Side-chain substitutions in a nanobody directed at a Streptomycetaceae acetyltransferase

The site considered here, on an acetyltransferase from Streptomycetaceae, places basic, acidic and nonpolar groups close together. A binder must accommodate arginine-rich helices, neighboring carboxylates and a patch of aromatic and aliphatic side chains, while offsetting the cost of stripping water from any charge it covers.

Target sequence: MLLRDVEYGDVDAYVRMRCDPVMMAELGGPLPREGMEAKVRRDVLRVAADSDWTKMIVPDEAEPDVVAGTVTLWPHEADGERISEIGWMVLPEYQGQGLGKQGVRKVLELALDDGRWGVIHAFPATTNAPSNSICRTLGFRFLGKQDVPFAGRVLHTNHWAIDPRTDLI

Starting nanobody (VHH) sequence: EVQLVESGGGLVQAGGSLRLSCAASGFPVSSYPMGWYRQAPGKQRVVVASINLDGTKAYPDSVKGRFTISRDNAKNTVYLQMNSLKPEDTAVYYCAKELRFLGLYETHWGQGTQVTVSS

Predicted starting complex, target first:
């Protein structure tokens, strides 16, 4: 398994993750296919500026164009304070293989080496058992339930946090 | 209520300059990634400038060195300074507020302002 930065060629992966009704069911529903190239270009731009991380999960290092999902890390403001947030998505055909957990662990290790990210927060949906299990297994601390307004809806999430310097298992 | 109102567009000769303004209300511009996008006729809306929470700015190669994004937190306003304009810069320019959650973006757009660069 390899993590690589997002590239312009990743438009199909974005469409498959963000325009699919099943994958987006807990995230406000599928996005239109129109505009996905622009979203990829924005993410490539922010990765080049080193302001956000968008890593593509490549299950086989010999096939770097085959993408199974994403892991992202970015700055976020909550209650007047800047925090670091991590998120991930894994395509249905690659789920159940531990790729999400491996990807999140690798990003947390990279964040530790980088040193600027501090405590990292995750907000998986309360009903997303696999994503909550990743948080528990990797040593995130549960901070409680949190409802988040997003995309015209209220998302019911569990709030997890990890300090990679001390907590990463 | 989130509102973004762009202004400063118009007709300009090639080689000229314009400064776009985006007056924001309902949120502080310092708390969210802000950006400028453009959409030429028959084309996708694409990013031309981005500014993050810490002030880090980013530009695609097509405009780097010619366009500058900035913000004035006291006026709650974001700017795009456009220099050395070319006919291919002709587009509707949109201000954007972005909220990122779970690696996804919710984007709020203004109504846009037309920039036309004549040769």
């Amino acid at each position: 398994m390899l993590l690589r930065d997002v590239e312009y060629g990743d438009v199909d992966a974005y469409v498959r993750m963000r325009c699919d009704p099943v994958m987006m069911a807990e995230l406000g529903g599928p996005l239109p296919r129109e505009g996905m190239e622009a979203k990829v270009r924005r993410d490539v731009l922010r990765v080049a500026a080193d302001s956000d991380w968008t890593k593509m999960i490549v299950p086989d290092e010999a096939e770097p164009d085959v993408v199974a999902g994403t892991v992202t890390l970015w700055p976020h403001e909550a209650d007047g304070e800047r925090i670091s947030e991590i998120g991930w998505m894994v395509l249905p055909e690659y789920q159940g293989q531990g790729l999400g957990k491996q990807g999140v662990r690798k990003v947390l290790e990279l964040a530790l080496d980088d040193g600027r990210w501090g405590v990292i927060h995750a907000f998986p949906a309360t009903t997303n058992a696999p994503s909550n299990s990743i948080c528990r297994t990797l040593g995130f601390r549960f901070l409680g339930k949190q409802d988040v307004p997003f995309a015209g809806r209220v998302l019911h999430t569990n709030h997890w946090a990890i300090d990679p310097r001390t907590d990463l298992i | 209520e989130v509102q973004l109102v762009e202004s400063g567009g118009g007709l300009v000769q090639a080689g000229g300059s314009l400064r776009l303004s985006c007056a924001a209300s309902g949120f502080p511009v310092s708390s969210y990634p802000m950006g400028w996008y453009r959409q030429a006729p028959g084309k996708q809306r694409v990013v031309v400038a981005s500014i993050n929470l810490d002030g880090t700015k980013a530009y695609p190669d097509s405009v780097k060195g010619r366009f500058t994004i900035s913000r004035d937190n006291a006026k709650n306003t974001v700017y795009l300074q456009m220099n050395s304009l070319k006919p291919e810069d002709t587009a509707v320019y949109y201000c954007a507020k972005e909220l990122r959650f779970l690696g996804l973006y919710e984007t709020h757009w203004g109504q846009g302002t037309q920039v036309t660069v004549s040769s």

All structures and binding outcomes are computational estimates, and none has been measured. Residues are numbered sequentially along each chain, without an antibody numbering scheme. Each mutant is compared with the parent sequence, the best design up to that point, and all substitutions are in the binder.

What Arg100Lys produces is essentially unaltered predicted binding. In CDR3, lysine preserves the salt bridge to target Asp52 and the packing and backbone hydrogen bond with target Trp74. A hydrogen bond to target Thr54 is lost, perhaps offset by a new backbone bond to target His76. The parent sequence is retained.

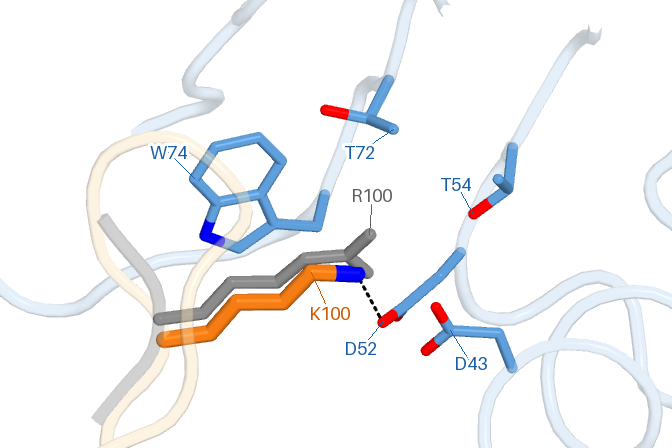
Arg100Lys near target Asp52, Thr54 and Trp74, with the old side chain in gray, the new one in orange and target residues in blue. Dashes in these pictures mark polar contacts in a single prediction; the text goes by what most predictions agree on, which may be fewer bonds.

Once Glu98Gln is made, the binder is predicted to grip the target far more loosely than the parent sequence does. This CDR3 glutamate forms salt bridges with target Arg42 and Arg46. With the neutral amide, the binder adopts a different pose, in which Gln98 lies against target Phe150 and hydrogen-bonds to the backbone on either side of it. In this background, where no other acid pairs with those arginines, the charge may hold the pose in place. Glu98 stays.

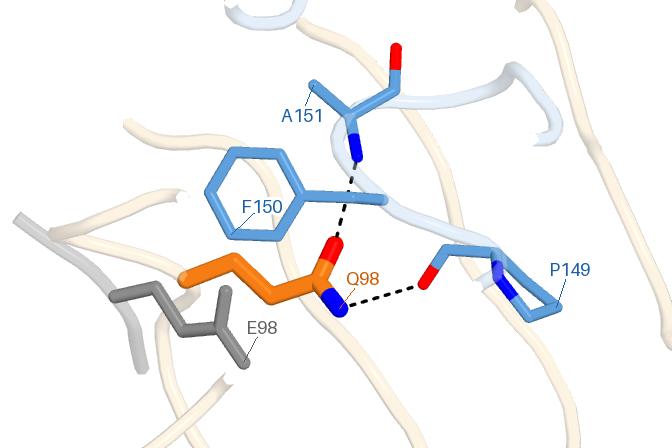
Glu98Gln near target Pro149, Phe150 and Ala151, with the old binder laid onto the new pose.

After Pro33Asp, the computed affinity is higher. The CDR1 proline only grazes target Arg46, whereas aspartate forms a salt bridge with it. Engaging this arginine apparently outweighs the nearby like charge of target Asp52 and the loss of hydrogen bonds from binder Ser50 and Asn52. This mutant becomes the parent sequence.

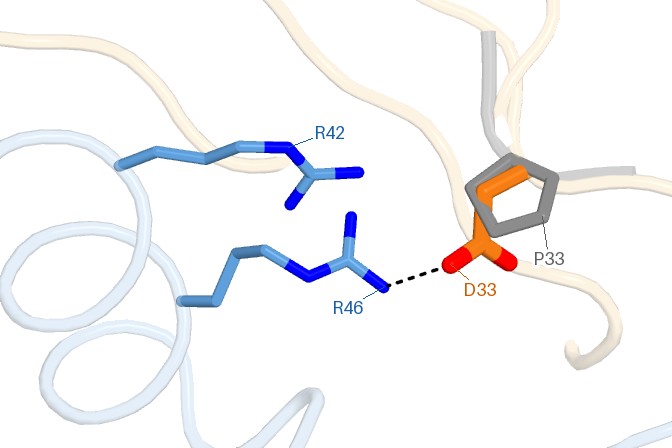
Pro33Asp beside target Arg42 and Arg46.

Predicted affinity after Phe101Arg stands above that of the parent sequence. The CDR3 phenylalanine sits among target Phe123, Val148, Phe150 and Leu155, but also against target Glu85, to which it offers no polar partner. Arginine still touches target Val148 and Phe150, and adds a salt bridge to that glutamate and a hydrogen bond to target His76. Combining packing with polar bonding probably accounts for the gain, and Arg101 is carried forward.

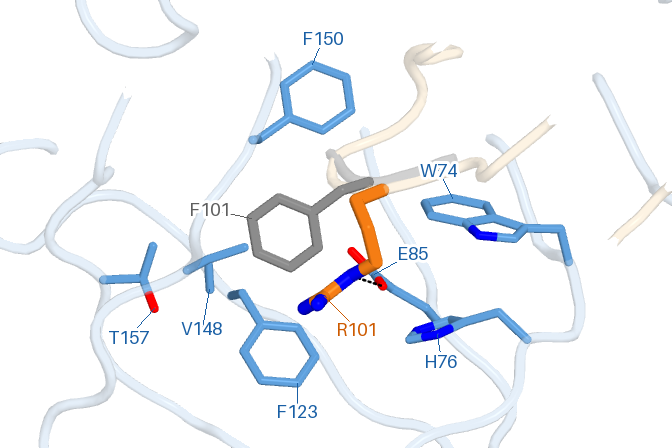
Phe101Arg among target His76, Glu85, Phe123, Val148 and Phe150.

Carrying Arg100Gln, the binder is expected to bind about as before. Salt bridges to target Asp43 and Asp52 disappear, but so does a close approach to the positive target Arg18, and the contacts with target Trp74 persist. Attraction and repulsion may roughly cancel here. The substitution is not kept.

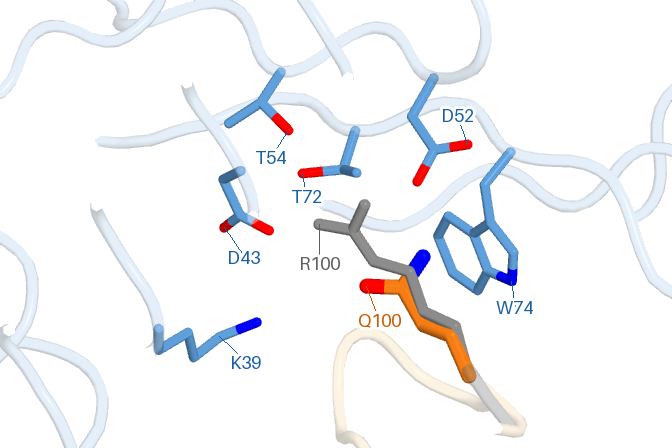
Arg100Gln with target Asp43, Asp52 and Trp74.

What Leu104Trp yields is much the same modelled binding. Both CDR3 side chains touch target Arg18 and Phe150, but the indole exchanges target Met24 for target Leu31, Met36 and Lys39. Its wider reach brings no evident benefit, and Leu104 remains.

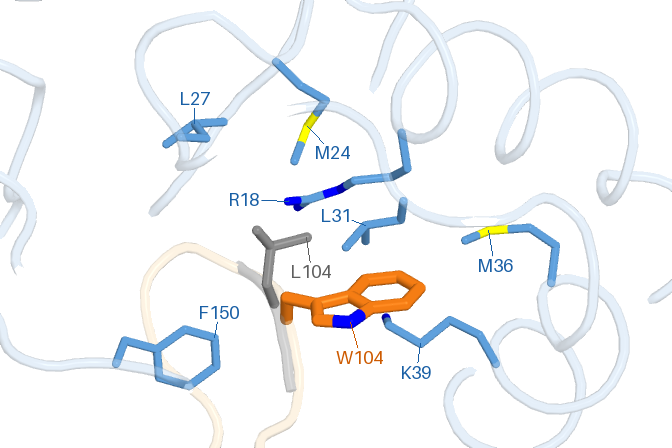
Leu104Trp among target Arg18, Met24, Leu31, Met36 and Phe150.

Once Leu102Ala is made, the predicted grip is about as tight as that of the parent sequence. Shortening this CDR3 residue removes packing against target Leu27, Phe123 and Leu155 but leaves the backbone hydrogen bond to target Glu85. Shifts elsewhere, including a salt bridge from binder Asp33 to target Arg42, may compensate, although binder Arg100 loses its own salt bridges. The parent sequence is unchanged.

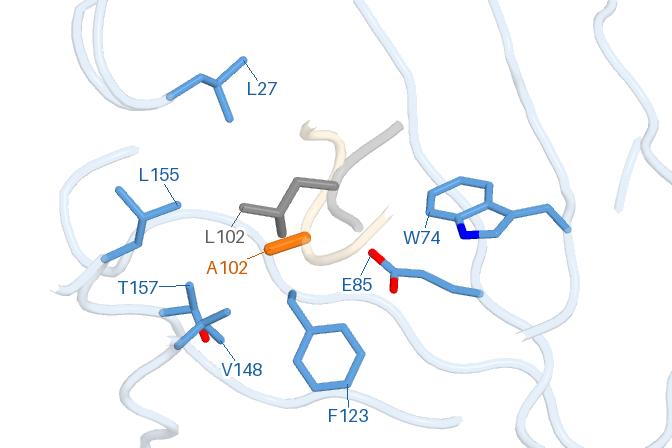
Leu102Ala with target Leu27, Glu85, Phe123 and Leu155.

After Thr56Ile/Leu102Phe/Tyr105Ile, the predicted affinity is higher. In CDR2, Ile56 keeps threonine's contact with target Ser51 and also reaches target Ala49. In CDR3, Phe102 retains the leucine's contacts and extends to target Val148, Phe150 and Thr157. Binder Ile105 gives up the tyrosine's contacts with target Arg46 and Asp52, stays against target Arg42 and gains a backbone hydrogen bond to target Lys39. Fuller nonpolar packing is a plausible cause, but no single substitution can be credited. All three enter the parent sequence.

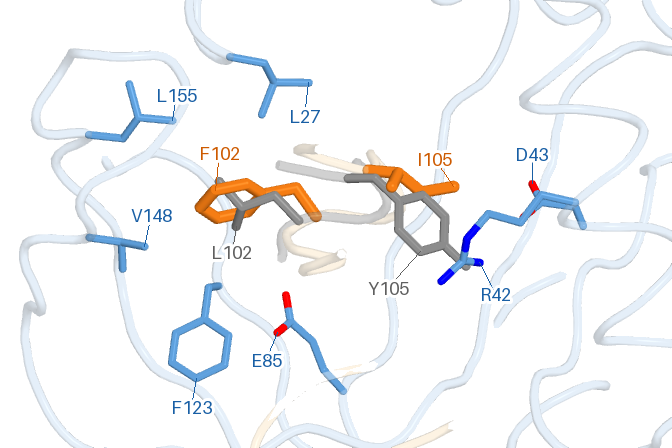
Leu102Phe and Tyr105Ile with target Leu27, Arg42, Glu85, Phe123, Val148 and Leu155.

Computed affinity after Lys57Tyr is about level with that of the parent sequence. Either side chain at this CDR2 position merely brushes target Ala49, so its identity probably matters little. Lys57 is kept.

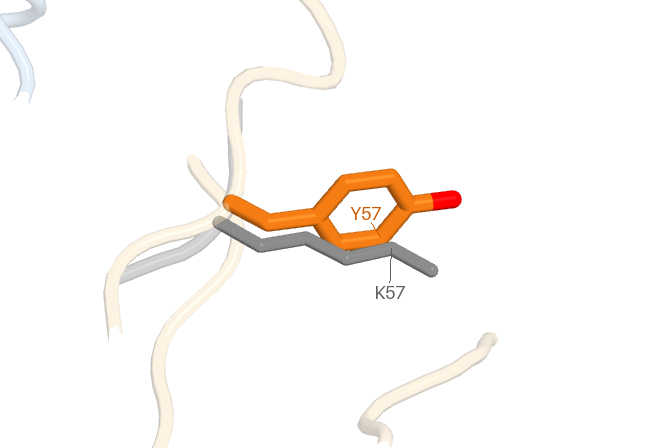
Lys57Tyr, with no target residue close enough to be drawn.

With Leu53Val/Glu98Leu/Arg100Lys, the binder is predicted to bind much as before. In CDR2, Val53 keeps contact with target His76 and trades target Glu77 and Arg82 for Pro75. Binder Leu98 rests on target Arg42 without the former salt bridge, while binder Lys100 preserves the pairing with target Asp43 and Asp52. The charge at position 98 seems dispensable in this background, though the substitutions could mask one another. None is adopted.

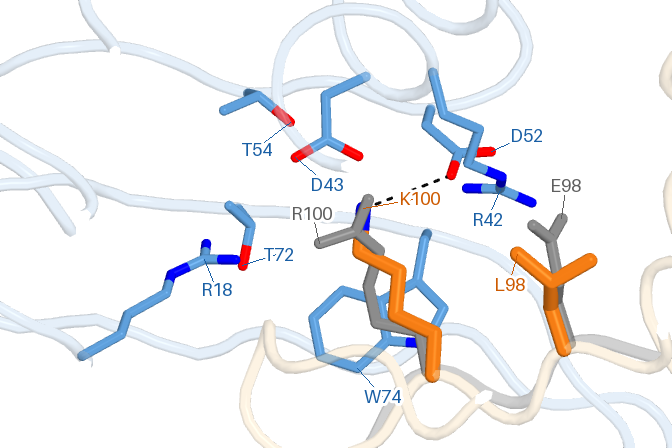
Arg100Lys and Glu98Leu near target Arg42, Asp43, Asp52 and Trp74.

What Arg100Thr gives is practically unchanged predicted binding. Threonine forfeits the salt bridges to target Asp43 and Asp52 but avoids the like charges of target Arg18 and Arg42. As with lysine and glutamine, the packing and backbone bond with target Trp74 survive, suggesting that charge is secondary here. Arg100 stays.

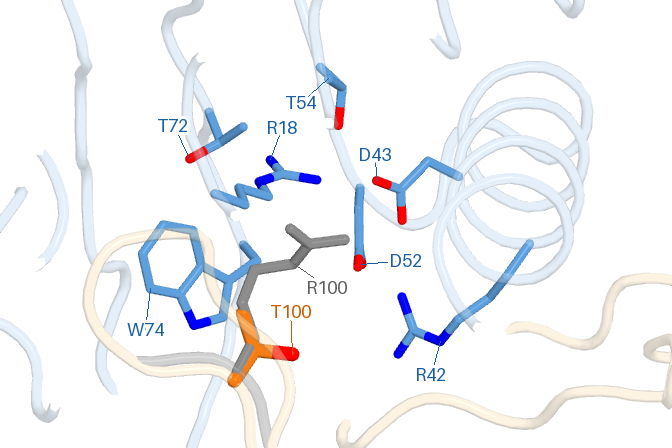
Arg100Thr among target Arg18, Arg42, Asp43, Asp52 and Trp74.

Once Asp33Tyr is made, the binder is expected to hold the target about as tightly as the parent sequence does. Salt bridges to target Arg42 and Arg46 are lost, yet the ring still lies against the latter, and tyrosine hydrogen-bonds to target Ser51 and Asp52, where aspartate faces a like charge. These appear to be comparable ways of engaging the same patch. Asp33 is retained.

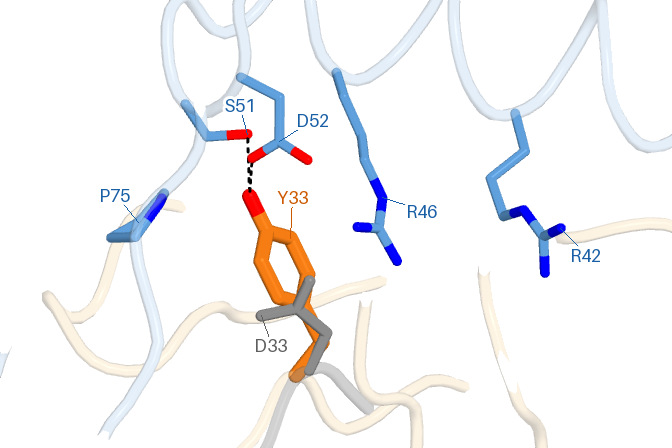
Asp33Tyr beside target Arg42, Arg46, Ser51 and Asp52.

After Ile105Asn, the modelled affinity is about the same. Asparagine maintains contact with target Arg42, although the backbone hydrogen bond to target Lys39 is lost. Neither that bond nor a nonpolar side chain seems essential, and the parent sequence stands.

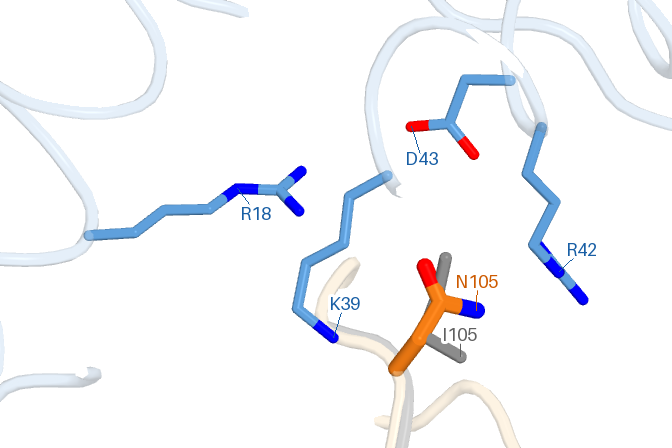
Ile105Asn near target Lys39, Arg42 and Asp43.

Predicted affinity after Glu98Ser stands roughly level with that of the parent sequence. Serine scarcely reaches target Arg42, so the salt bridge and packing both go. The contrast with Glu98Gln may arise because the parent sequence now has Asp33 paired with target Arg42 and Arg46, though the replacement and other positions differ too. Serine is not carried forward.

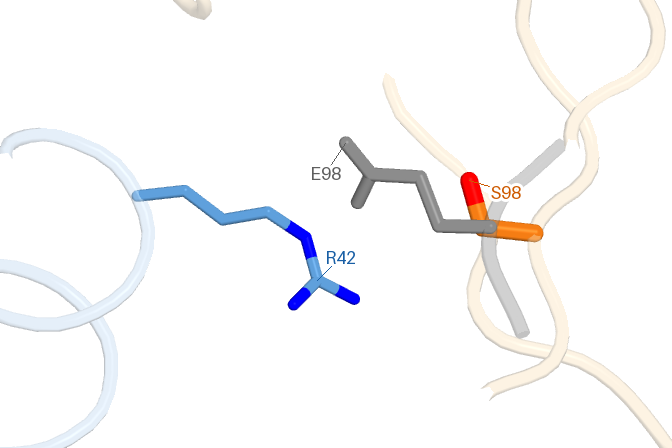
Glu98Ser beside target Arg42.

Bearing Ser31Tyr, the binder is computed to bind about as readily as before. In CDR1, a hydrogen bond to target Glu77 gives way to packing against the same residue, and binder Asp33 loses its salt bridge to target Arg42. The contacts do not make clear why these changes balance. Ser31 remains.

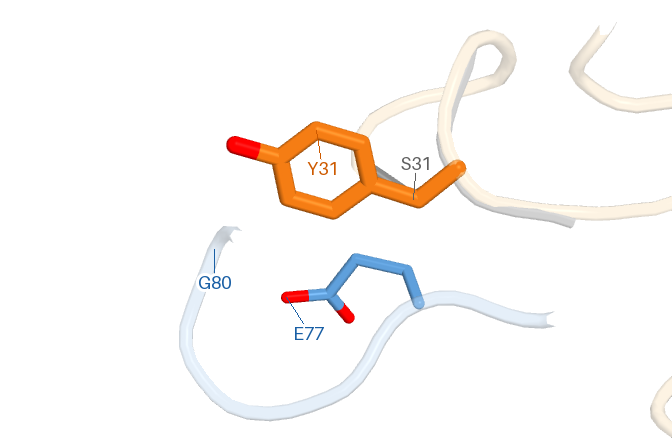
Ser31Tyr near target Glu77 and Gly80.

What Arg101Tyr produces is little change in predicted binding. The salt bridge to target Glu85 is lost, but tyrosine spreads over the nonpolar patch, adding contacts with target Leu27, Phe123, Leu155 and Thr157, and hydrogen-bonds to the target backbone at Phe123. This fits a preference for packing combined with a polar group. Arg101 is kept.

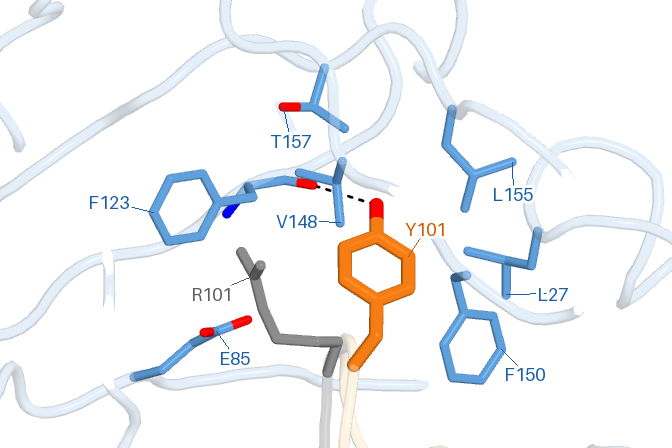
Arg101Tyr among target Leu27, Glu85, Phe123, Phe150 and Leu155.

Once Gly103Ser is made, the modelled grip is about as tight as that of the parent sequence. The CDR3 backbone still hydrogen-bonds to target Arg18, and serine adds a bond to the backbone of target Gly87. Loss of the salt bridge between binder Arg100 and target Asp52 may offset it. Gly103 stays.

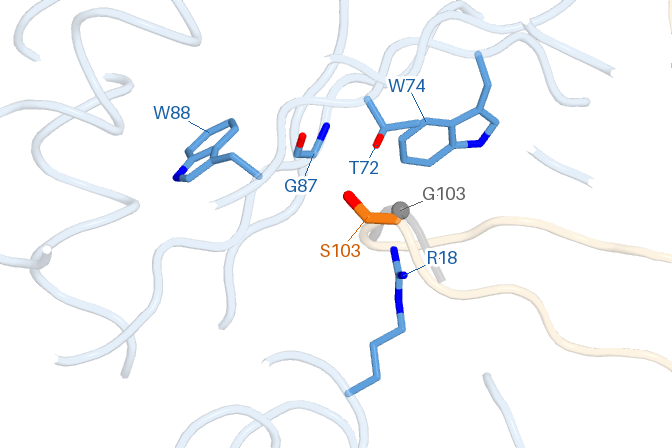
Gly103Ser near target Arg18, Gly87 and Trp88.

After Leu53Asn, the predicted affinity is essentially the same. Asparagine stays against target His76 but releases target Glu77 and Arg82. New hydrogen bonds from binder Asn52 to target Ser51 and Asp52 may make up the difference. The substitution is not adopted.

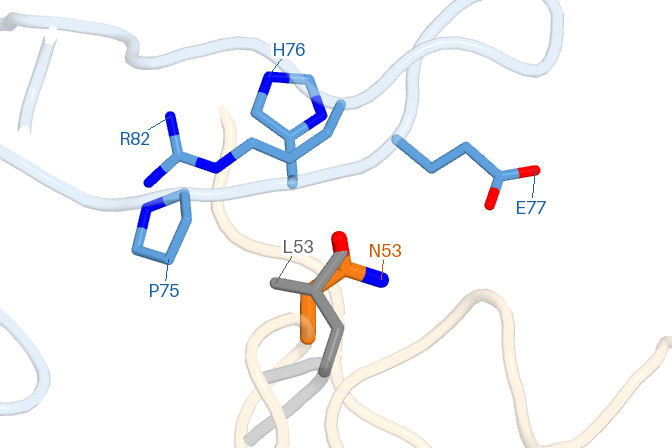
Leu53Asn with target Pro75, His76, Glu77 and Arg82.

The best design of the series is Pro33Asp/Thr56Ile/Phe101Arg/Leu102Phe/Tyr105Ile. Its predicted binding is far better than that of the starting nanobody, and its interface is modelled with confidence.

Final sequence: EVQLVESGGGLVQAGGSLRLSCAASGFPVSSYDMGWYRQAPGKQRVVVASINLDGIKAYPDSVKGRFTISRDNAKNTVYLQMNSLKPEDTAVYYCAKELRRFGLIETHWGQGTQVTVSS

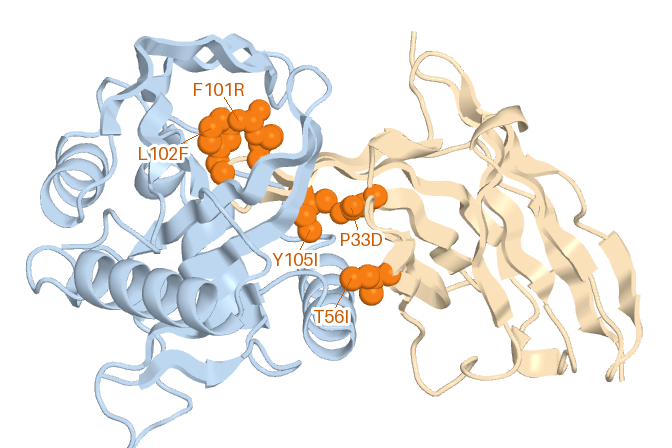
The whole final complex, with the target in pale blue, the binder in pale orange and side chains that differ from the start as orange spheres.

The predictions favor an interface carried mainly by CDR3, with support from CDR1 and CDR2. Target Arg42 and Arg46 appear to want an acidic partner, supplied from binder position 33 or 98; with Glu98 present, tyrosine serves about as well as aspartate at 33. Binder position 101 favors a large side chain with a polar end, either arginine paired with target Glu85 or tyrosine bonded to the target backbone. Phenylalanine at 102, against the target's Phe123 and Phe150 patch, is favored as a set with isoleucines at 56 and 105, although asparagine also serves at 105.

Binder position 100 accepts varied side chains, all of which maintain contact with target Trp74, and the substitutions tried at 31, 53, 57, 103 and 104 make little predicted difference. The main thing to avoid is leaving target Arg42 and Arg46 without an acidic partner. Extra bulk or an added hydrogen bond does not by itself ensure tighter predicted binding.